The target was a response regulator from Alphaproteobacteria, possibly a single domain of the protein, with the sequence: MSILNGQRILVLEEQPSIGRLLLDMLEAMNCRVIGPATRIPEAFALLVEHDVDAAILDVKIEGQPSLPIAEELLRRGIPWAFASANETDDLAHRYEDVPIITKPFSSDHIGNVLRSLLARNRS

The starting design was a 74-residue minibinder with the sequence: QPAARAERPVLRPAGLVRVYEDEDGEPRAELLPEADKVSPEARRRAVLERLELYKEYLAHYEEVKAAVEKALAQ

Computed backbone of the complex, before any changes:
């Protein structure tokens, strides 16, 4: 039984087609997707309404850093990864222990990142 | 359960095909039972239209597409 089974994964991704892809991949891994949200205020509303085990955040939404949502996840002890087209994004590296998932997405990489995030949370 | 033999799930486009990676990391695909409720022409259209949306964002897209096309041809 995978550590991912039944885990609640918040997704914040500006482009609906990319959010749909992540939804389809995560559901194939038997995760429960919270979202996908396309805007930062929507992601905050979802955090109020749902329990979340981990998150995948686009680094920027409408050109703005997703830092407010990342800081809230940090405050709640919810682990996350950044999704980015650029491995060297300065914003993503602000949080040195946060993994970066590069686009285009690999199911293997996303699964491995999520398993690593969820393993940290159990300690 | 027999489903536990799938190595690594990838996608379920349109809910009609399951895509997974075998032990060697090669994409494989198979029809889901729901595909029997749809004509071969309609399921092909639904699945490939959904998969086309992912072309720019899914790693190994062409290999996944090839596996899916093979499953749809059976």

The site comprised a helical face of the target running from S17 to M29, the nearby Q15, and a stretch from P104 to D108 that passes from loop into helix. It combined nonpolar side chains, such as I18, L21 and M25, with the charges of R20, D24 and D108. The binder met it with its first strand, its second helix and the loop after that helix. All structures and changes in binding described here were predicted by computation, not measured. Each design was compared with the reference, the best design up to that point, initially the starting one.

The first design combined R8Q, L53I and E56T. Binder R8, on the first strand, packed against target D108 and formed a salt bridge with it, while lying near the like charge of target R115. Binder L53, on the second helix, and E56, in the loop, only grazed target S17 and P104, respectively. In comparison to the reference, this binder showed a loss of predicted affinity. It could not be placed reliably on the target. Glutamine cannot form a salt bridge, which may have mattered, but the three mutations were not separated.

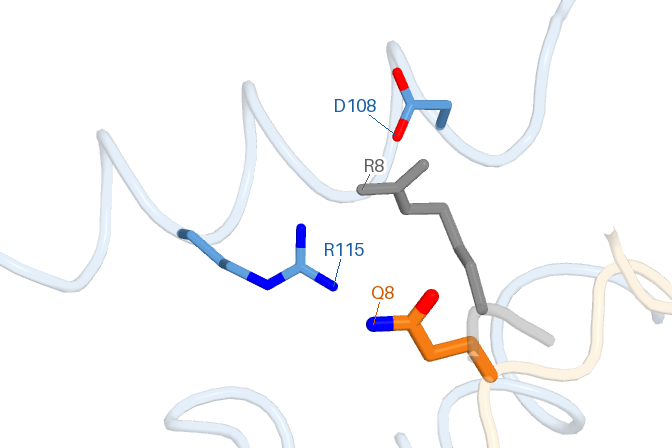
R8Q beside target D108 and R115, with the old side chain in gray, the new one in orange and target residues in blue. Here and below, any dashes link polar atoms that lie close in one sampled model; the discussion ignores those that don't recur across predictions.

The next design carried R8N, P9I and L53T. Alongside the R8 salt bridge and the marginal L53 contact, it altered binder P9, which packed against target A28 and M29 and made a backbone hydrogen bond to target S107. The modelling indicated that these mutations strongly disfavored complex formation, and no dependable pose emerged. Losing both a charge and a rigid proline could have loosened this end of the strand.

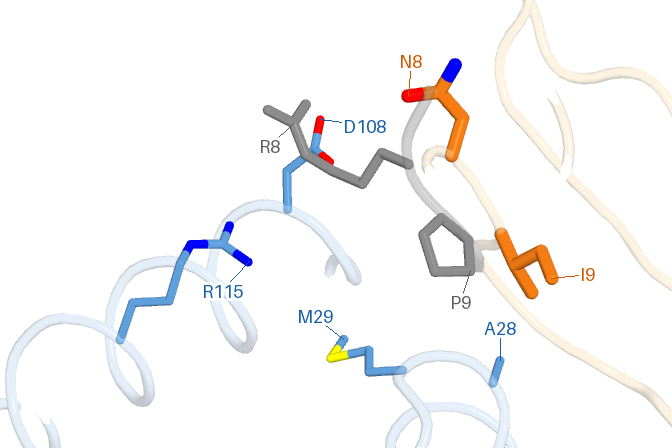
P9I and R8N with target A28, M29, D108 and R115.

E21K, R50A and A59E were then tried together. Binder E21, on the second strand, hardly reached target D108, while helical R50 paired with target D24 close to target R20. In the loop, binder A59 made a backbone-to-backbone hydrogen bond with target F105 and rested on S106. Introducing these mutations greatly decreased the predicted affinity and left the binding geometry uncertain. Possible causes were the missing salt bridge and a charged side chain crowding the close backbone approach.

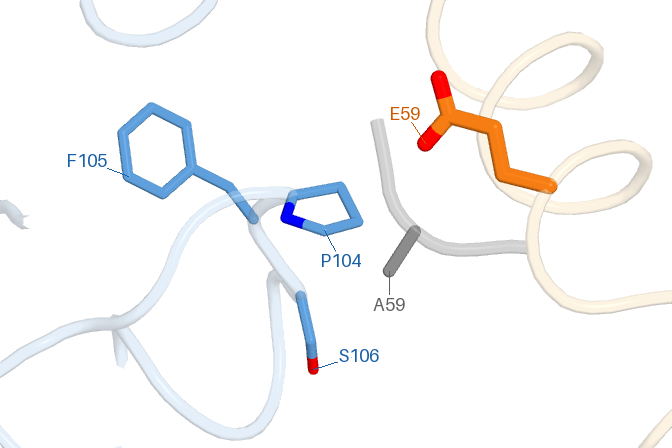
A59E laid onto the reference pose, near target P104, F105 and S106.

Another design joined V10P to L53A and E56D. Binder V10 packed on target S107, whereas L53 and E56 were peripheral. The variant behaved in the model as a severely compromised binder, with no well-defined complex. Proline lacks a backbone NH and restricts backbone angles, so it may have distorted the strand, though its effect was not isolated.

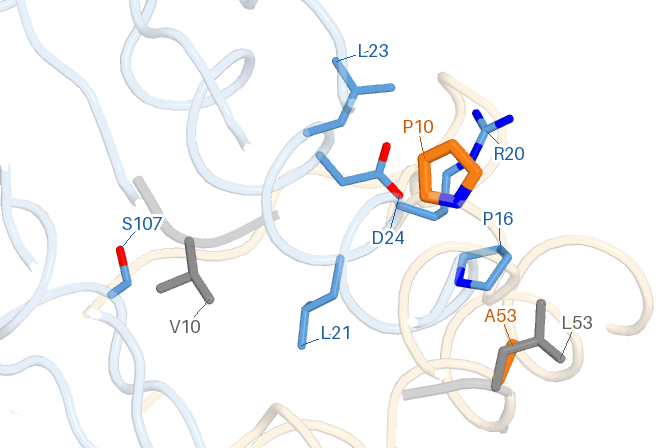
V10P and L53A laid onto the reference pose, with target residues including R20, L21, D24 and S107.

P9L, L11Y and A59W each enlarged a contact residue. Binder P9 lay against target A28 and M29, L11 against D24 and M25, and A59 against F105 and S106. Following these mutations, predicted binding was sharply reduced, and the binder found no convincing position. The added bulk may have exceeded the room available at one or more of these sites.

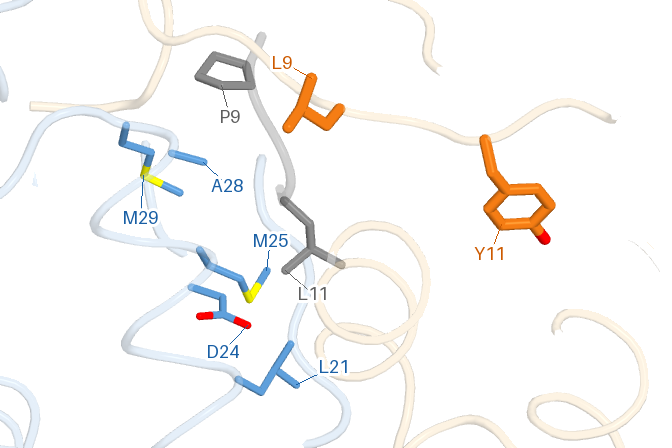
L11Y and P9L laid onto the reference pose, near target L21, D24, M25, A28 and M29.

The single mutation L58F altered a loop residue that packed on target L21. Compared with the reference, the binder carrying it showed a large loss of predicted affinity. No reliable pose was obtained, so contacts could not explain the result. Phenylalanine keeps the hydrophobic character of leucine, and the change in shape was evidently not accommodated in this particular sequence.

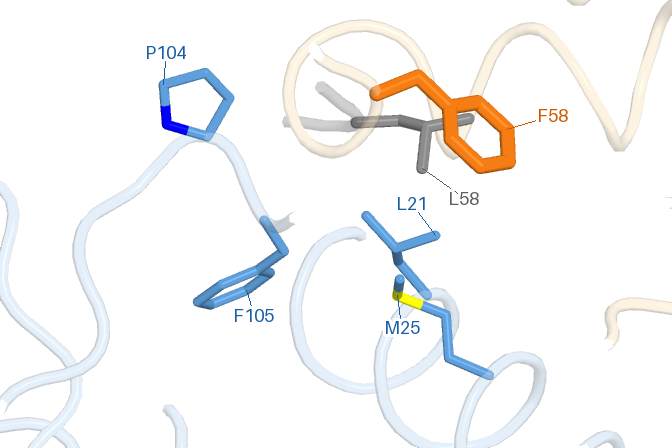
L58F laid onto the reference pose, among target L21, M25, P104 and F105.

Y54D was also tested alone. Binder Y54, on the second helix, packed against target R20, L21 and D24 and hydrogen bonded to D24. The mutation was predicted to strongly disfavor complex formation, and the arrangement of the two chains was unresolved. Aspartate probably sacrificed the broad packing surface of the ring while bringing a negative charge near target D24.

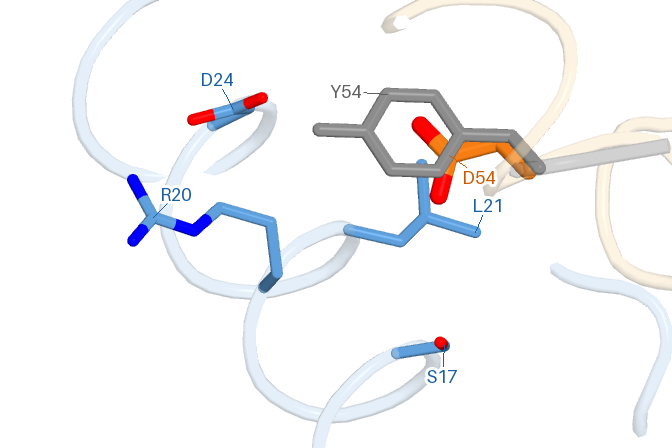
Y54D laid onto the reference pose, with target S17, R20, L21 and D24.

The following design paired Y54T with P9R, changing the binder's contacts with target R20, L21 and D24 and with A28 and M29. Introducing the pair greatly decreased the computed affinity, and no trustworthy complex resulted. Threonine has a hydroxyl but neither the reach nor the flat face of tyrosine. The outcome was consistent with a need for a ring at position 54, although P9R could also have contributed.

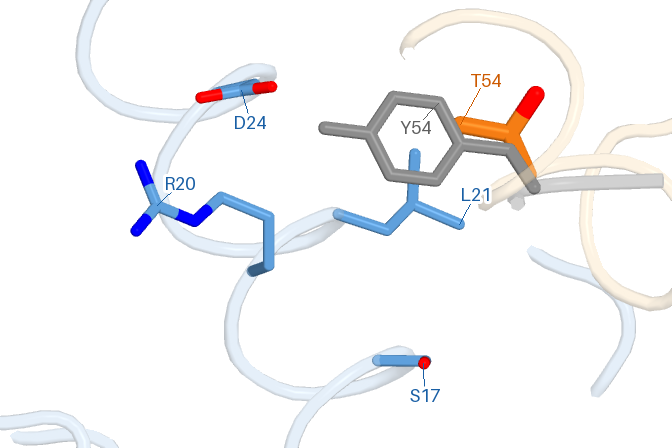
Y54T laid onto the reference pose, beside target S17, R20, L21 and D24.

R8Q was next combined with E56S and Y57H. Binder R8 paired with target D108, and E56 skimmed P104. Binder Y57, in the loop, hydrogen bonded to target Q15, packed on I18 and made a backbone-to-backbone hydrogen bond with F105. This variant was predicted to be a much poorer binder, and its placement was uncertain. The shorter histidine might not have reached Q15 or covered I18, compounding any cost of R8Q.

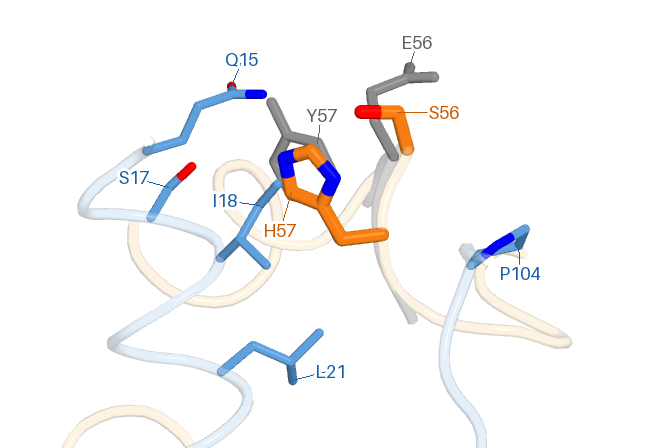
Y57H and E56S with target Q15, S17, I18, L21 and P104.

Y57R and L58Q replaced the neighboring loop residues that covered target I18 and L21. Following these mutations, modelled binding was greatly reduced, with no credible pose. Both new side chains were strongly polar and were probably ill suited to this nonpolar patch.

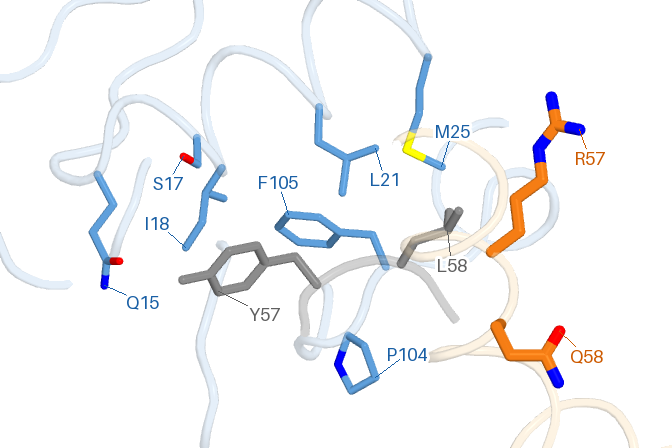
Y57R and L58Q laid onto the reference pose, with target residues including Q15, I18, L21 and F105.

The next design carried L11I and L53E. Binder L11 packed on target D24 and M25, and L53 made only glancing contact with S17. In comparison to the reference, this binder showed a large gain in predicted affinity. I11 kept the same packing partners, and E53 formed a salt bridge with target R20. Binder R12 also gained a backbone hydrogen bond to target D24, while Y54 stopped packing on R20. The new charge pair and the preference of isoleucine for strands were both plausible contributors, but neither mutation was tested alone. Both were carried forward in the new reference.

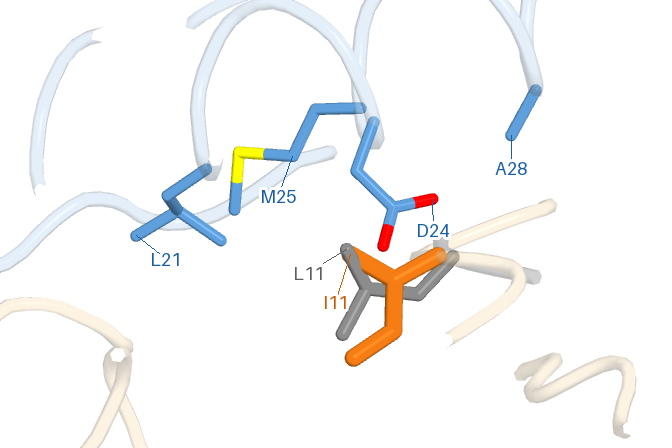
L11I against target L21, D24, M25 and A28.

R8E and E53D were made on this background, in which binder R8 only brushed target D108 and E53 paired with target R20. Together they were predicted to strongly disfavor complex formation. D53 retained the salt bridge, but E8 made no lasting contact, and binder R12 lost its packing on target A28. Repulsion between E8 and target D108 was a reasonable explanation, although aspartate is also a poorer helix former than glutamate.

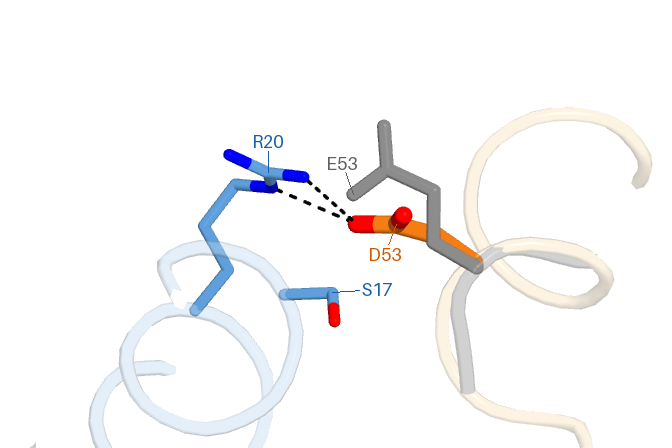
E53D with target S17 and R20.

P9F, E53K and L58G altered the binder's packing on target A28 and M29, its salt bridge to R20 and its contact with L21, respectively. Introducing them greatly decreased the predicted affinity, and the binder could not be positioned with any certainty. Each carried a risk: phenylalanine added bulk to the strand, lysine faced a like charge, and glycine removed a hydrophobic side chain entirely.

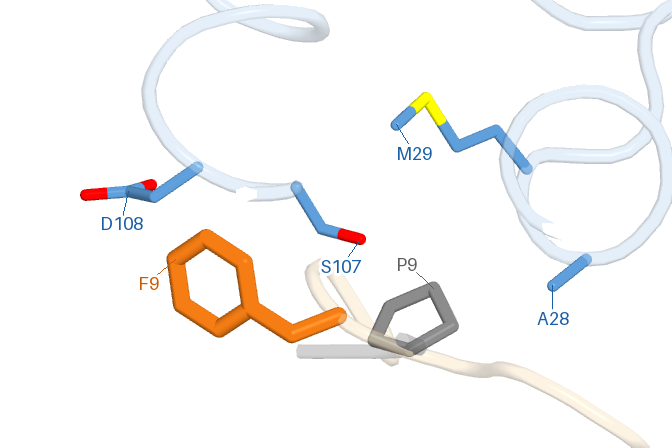
P9F laid onto the reference pose, near target A28, M29, S107 and D108.

P13I changed a first-strand residue that scarcely met target D24. The variant behaved in the model as an improved binder. I13 itself remained marginal, and the differences lay elsewhere. The backbone hydrogen bond from binder R12 to target D24 now joined backbone to backbone, and R12 also bonded to the backbone of target E27. Binder R50 gained a salt bridge with D24 and no longer lay close to target R20. Replacing proline probably let the strand settle more favorably against the target helix. P13I joined the reference.

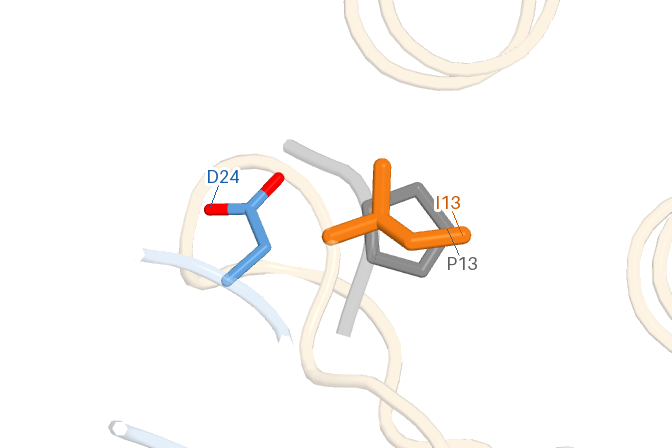
P13I beside target D24.

E53S and Y54H came next. Binder E53 paired with target R20, while Y54 now packed on R20, L21 and D24 and hydrogen bonded to D24 and the R20 backbone. Following these mutations, predicted binding was essentially unaltered. S53 made no persistent contact, but H54 still packed on R20 and L21 and bonded to D24. Binder R12 gained a hydrogen bond to target N30, R50 again approached target R20, and binder Y57 lost its bond to Q15 while gaining packing on target K103. Histidine apparently supplied the polar ring that aspartate and threonine lacked, and the E53 salt bridge was dispensable in this combination. The reference was kept.

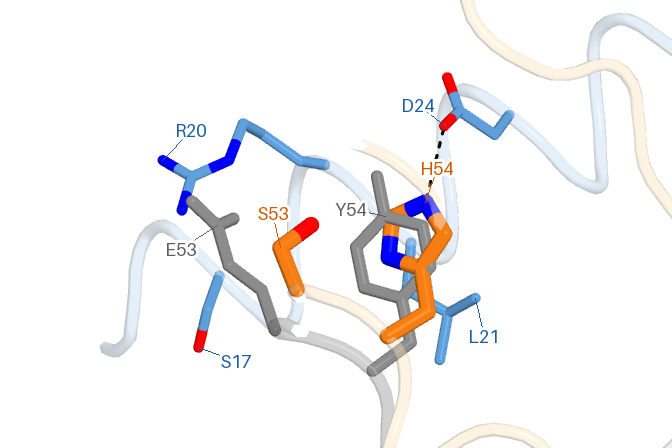
Y54H and E53S with target S17, R20, L21 and D24.

P9L, R12P and A59P all affected residues with backbone hydrogen bonds to the target: binder P9 to S107, R12 to D24, and A59 to F105. R12 also contacted target E27 and A28. Relative to the reference, this binder showed a large loss of predicted affinity and had no clear binding mode. Prolines at positions 12 and 59 could no longer donate backbone hydrogen bonds and may have disrupted both the strand and the loop.

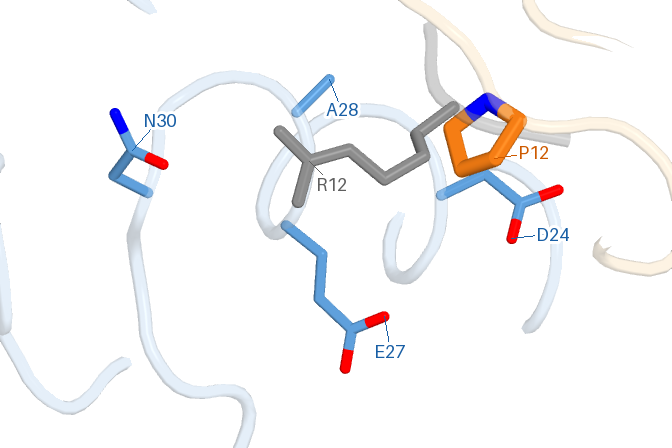
R12P near target D24, E27, A28 and N30.

L58V shortened a loop residue that by now packed on both target L21 and M25. The modelling indicated that it strongly disfavored complex formation. V58 still touched L21 but no longer reached M25. Because this was the only mutation, it suggested that hydrophobicity alone was insufficient here and that the side chain needed the length to span the patch.

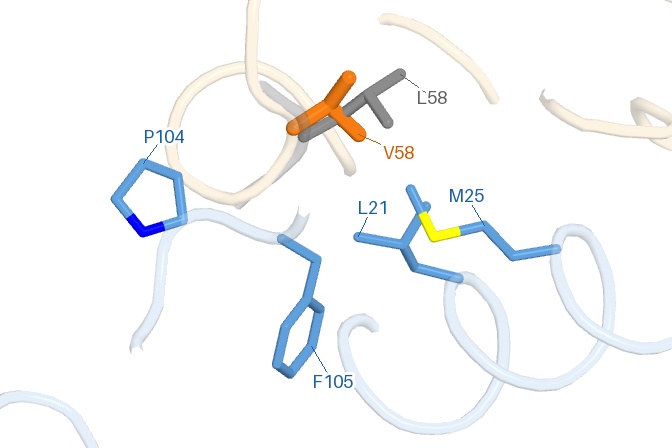
L58V with target L21, M25, P104 and F105.

R8E was then paired with R12Y. In this reference, binder R8 formed a salt bridge with target D108, and R12 bonded to the backbones of D24 and E27 and packed on A28. Introducing the pair greatly decreased the computed affinity. Y12 kept the backbone bond to D24 and packed on E27 and A28, but lost the hydrogen bond to E27. E8 had no stable partner, binder P9 lost target M29, and binder L58 lost target M25. Like charges also came together, binder E21 with target D108 and binder R50 with target R20. Both designs containing R8E had fared badly, which pointed toward the charge reversal without isolating it.

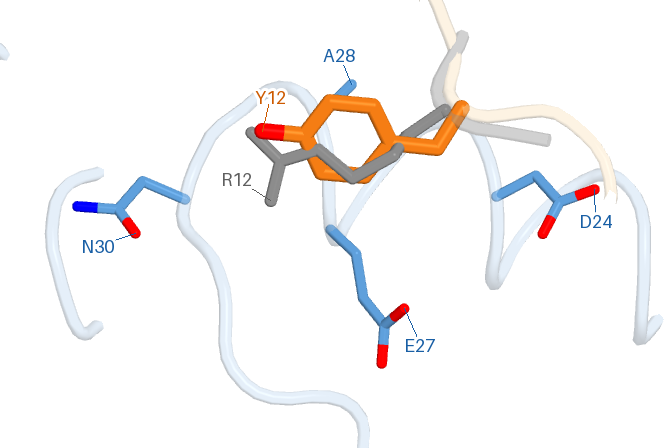
R12Y with target D24, E27, A28 and N30.

Another design combined P27I, L58F and H60E. Binder L58 packed on target L21 and M25, whereas binder P27, on the third strand, and H60, in the loop, had no sustained contact with the target. The variant was predicted to be an improved binder and became the reference. I27 stayed out of contact, and F58 covered both L21 and M25. E60 packed on target S106 and S107 and hydrogen bonded to the side chain and backbone of S107, on which binder V10 also regained packing. A carboxylate suits the hydroxyl and backbone NH groups at the start of a helix, making H60E a plausible but unproven source of the gain. L58F, so costly alone in the starting design, was at least tolerated here, suggesting that its effect depended on the surrounding sequence.

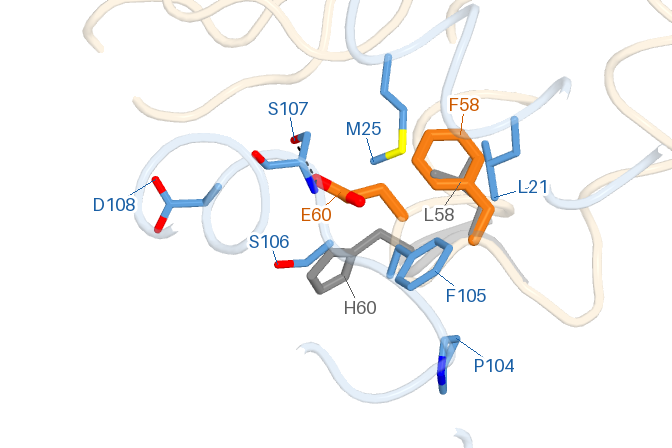
L58F and H60E with target residues including L21, M25, S106 and S107.

This design was the best overall, with a confidently modelled interface and far better predicted binding than the start. It carried L11I, P13I, P27I, L53E, L58F and H60E, giving the sequence: QPAARAERPVIRIAGLVRVYEDEDGEIRAELLPEADKVSPEARRRAVLERLEEYKEYFAEYEEVKAAVEKALAQ

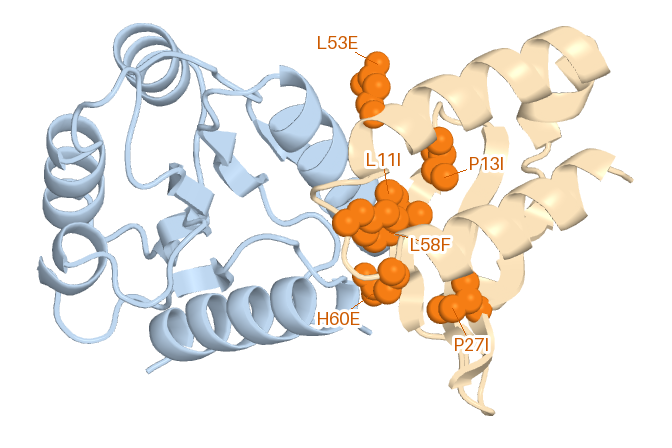
The whole final complex, with the target in pale blue, the binder in pale orange and the side chains that differ from the start as orange spheres.

The predictions favored a binder that covered the target's nonpolar patch with well-fitted side chains: isoleucine at binder position 11 against M25, tyrosine at 57 over I18, and leucine or, in a suitable background, phenylalanine at 58 across L21 and M25. Position 54 appeared to need a ring able to pack on L21 and hydrogen bond to D24. Around this core, the best design placed binder R8 opposite target D108, R50 opposite D24, E53 opposite R20 and E60 at S107, although the E53 pairing did not appear essential. Backbone hydrogen bonds from binder R12 to target D24 and from binder A59 to target F105 held the strand and loop, with isoleucine favored over proline at 13.

The clearest things to avoid were aspartate at 54 and a shortened side chain at 58. On the weaker evidence of combined mutations, the predictions also disfavored removing or reversing the charge at 8, replacing P9, substituting a larger residue for A59, putting strongly polar residues at 57 and 58, and introducing proline at 10, 12 or 59.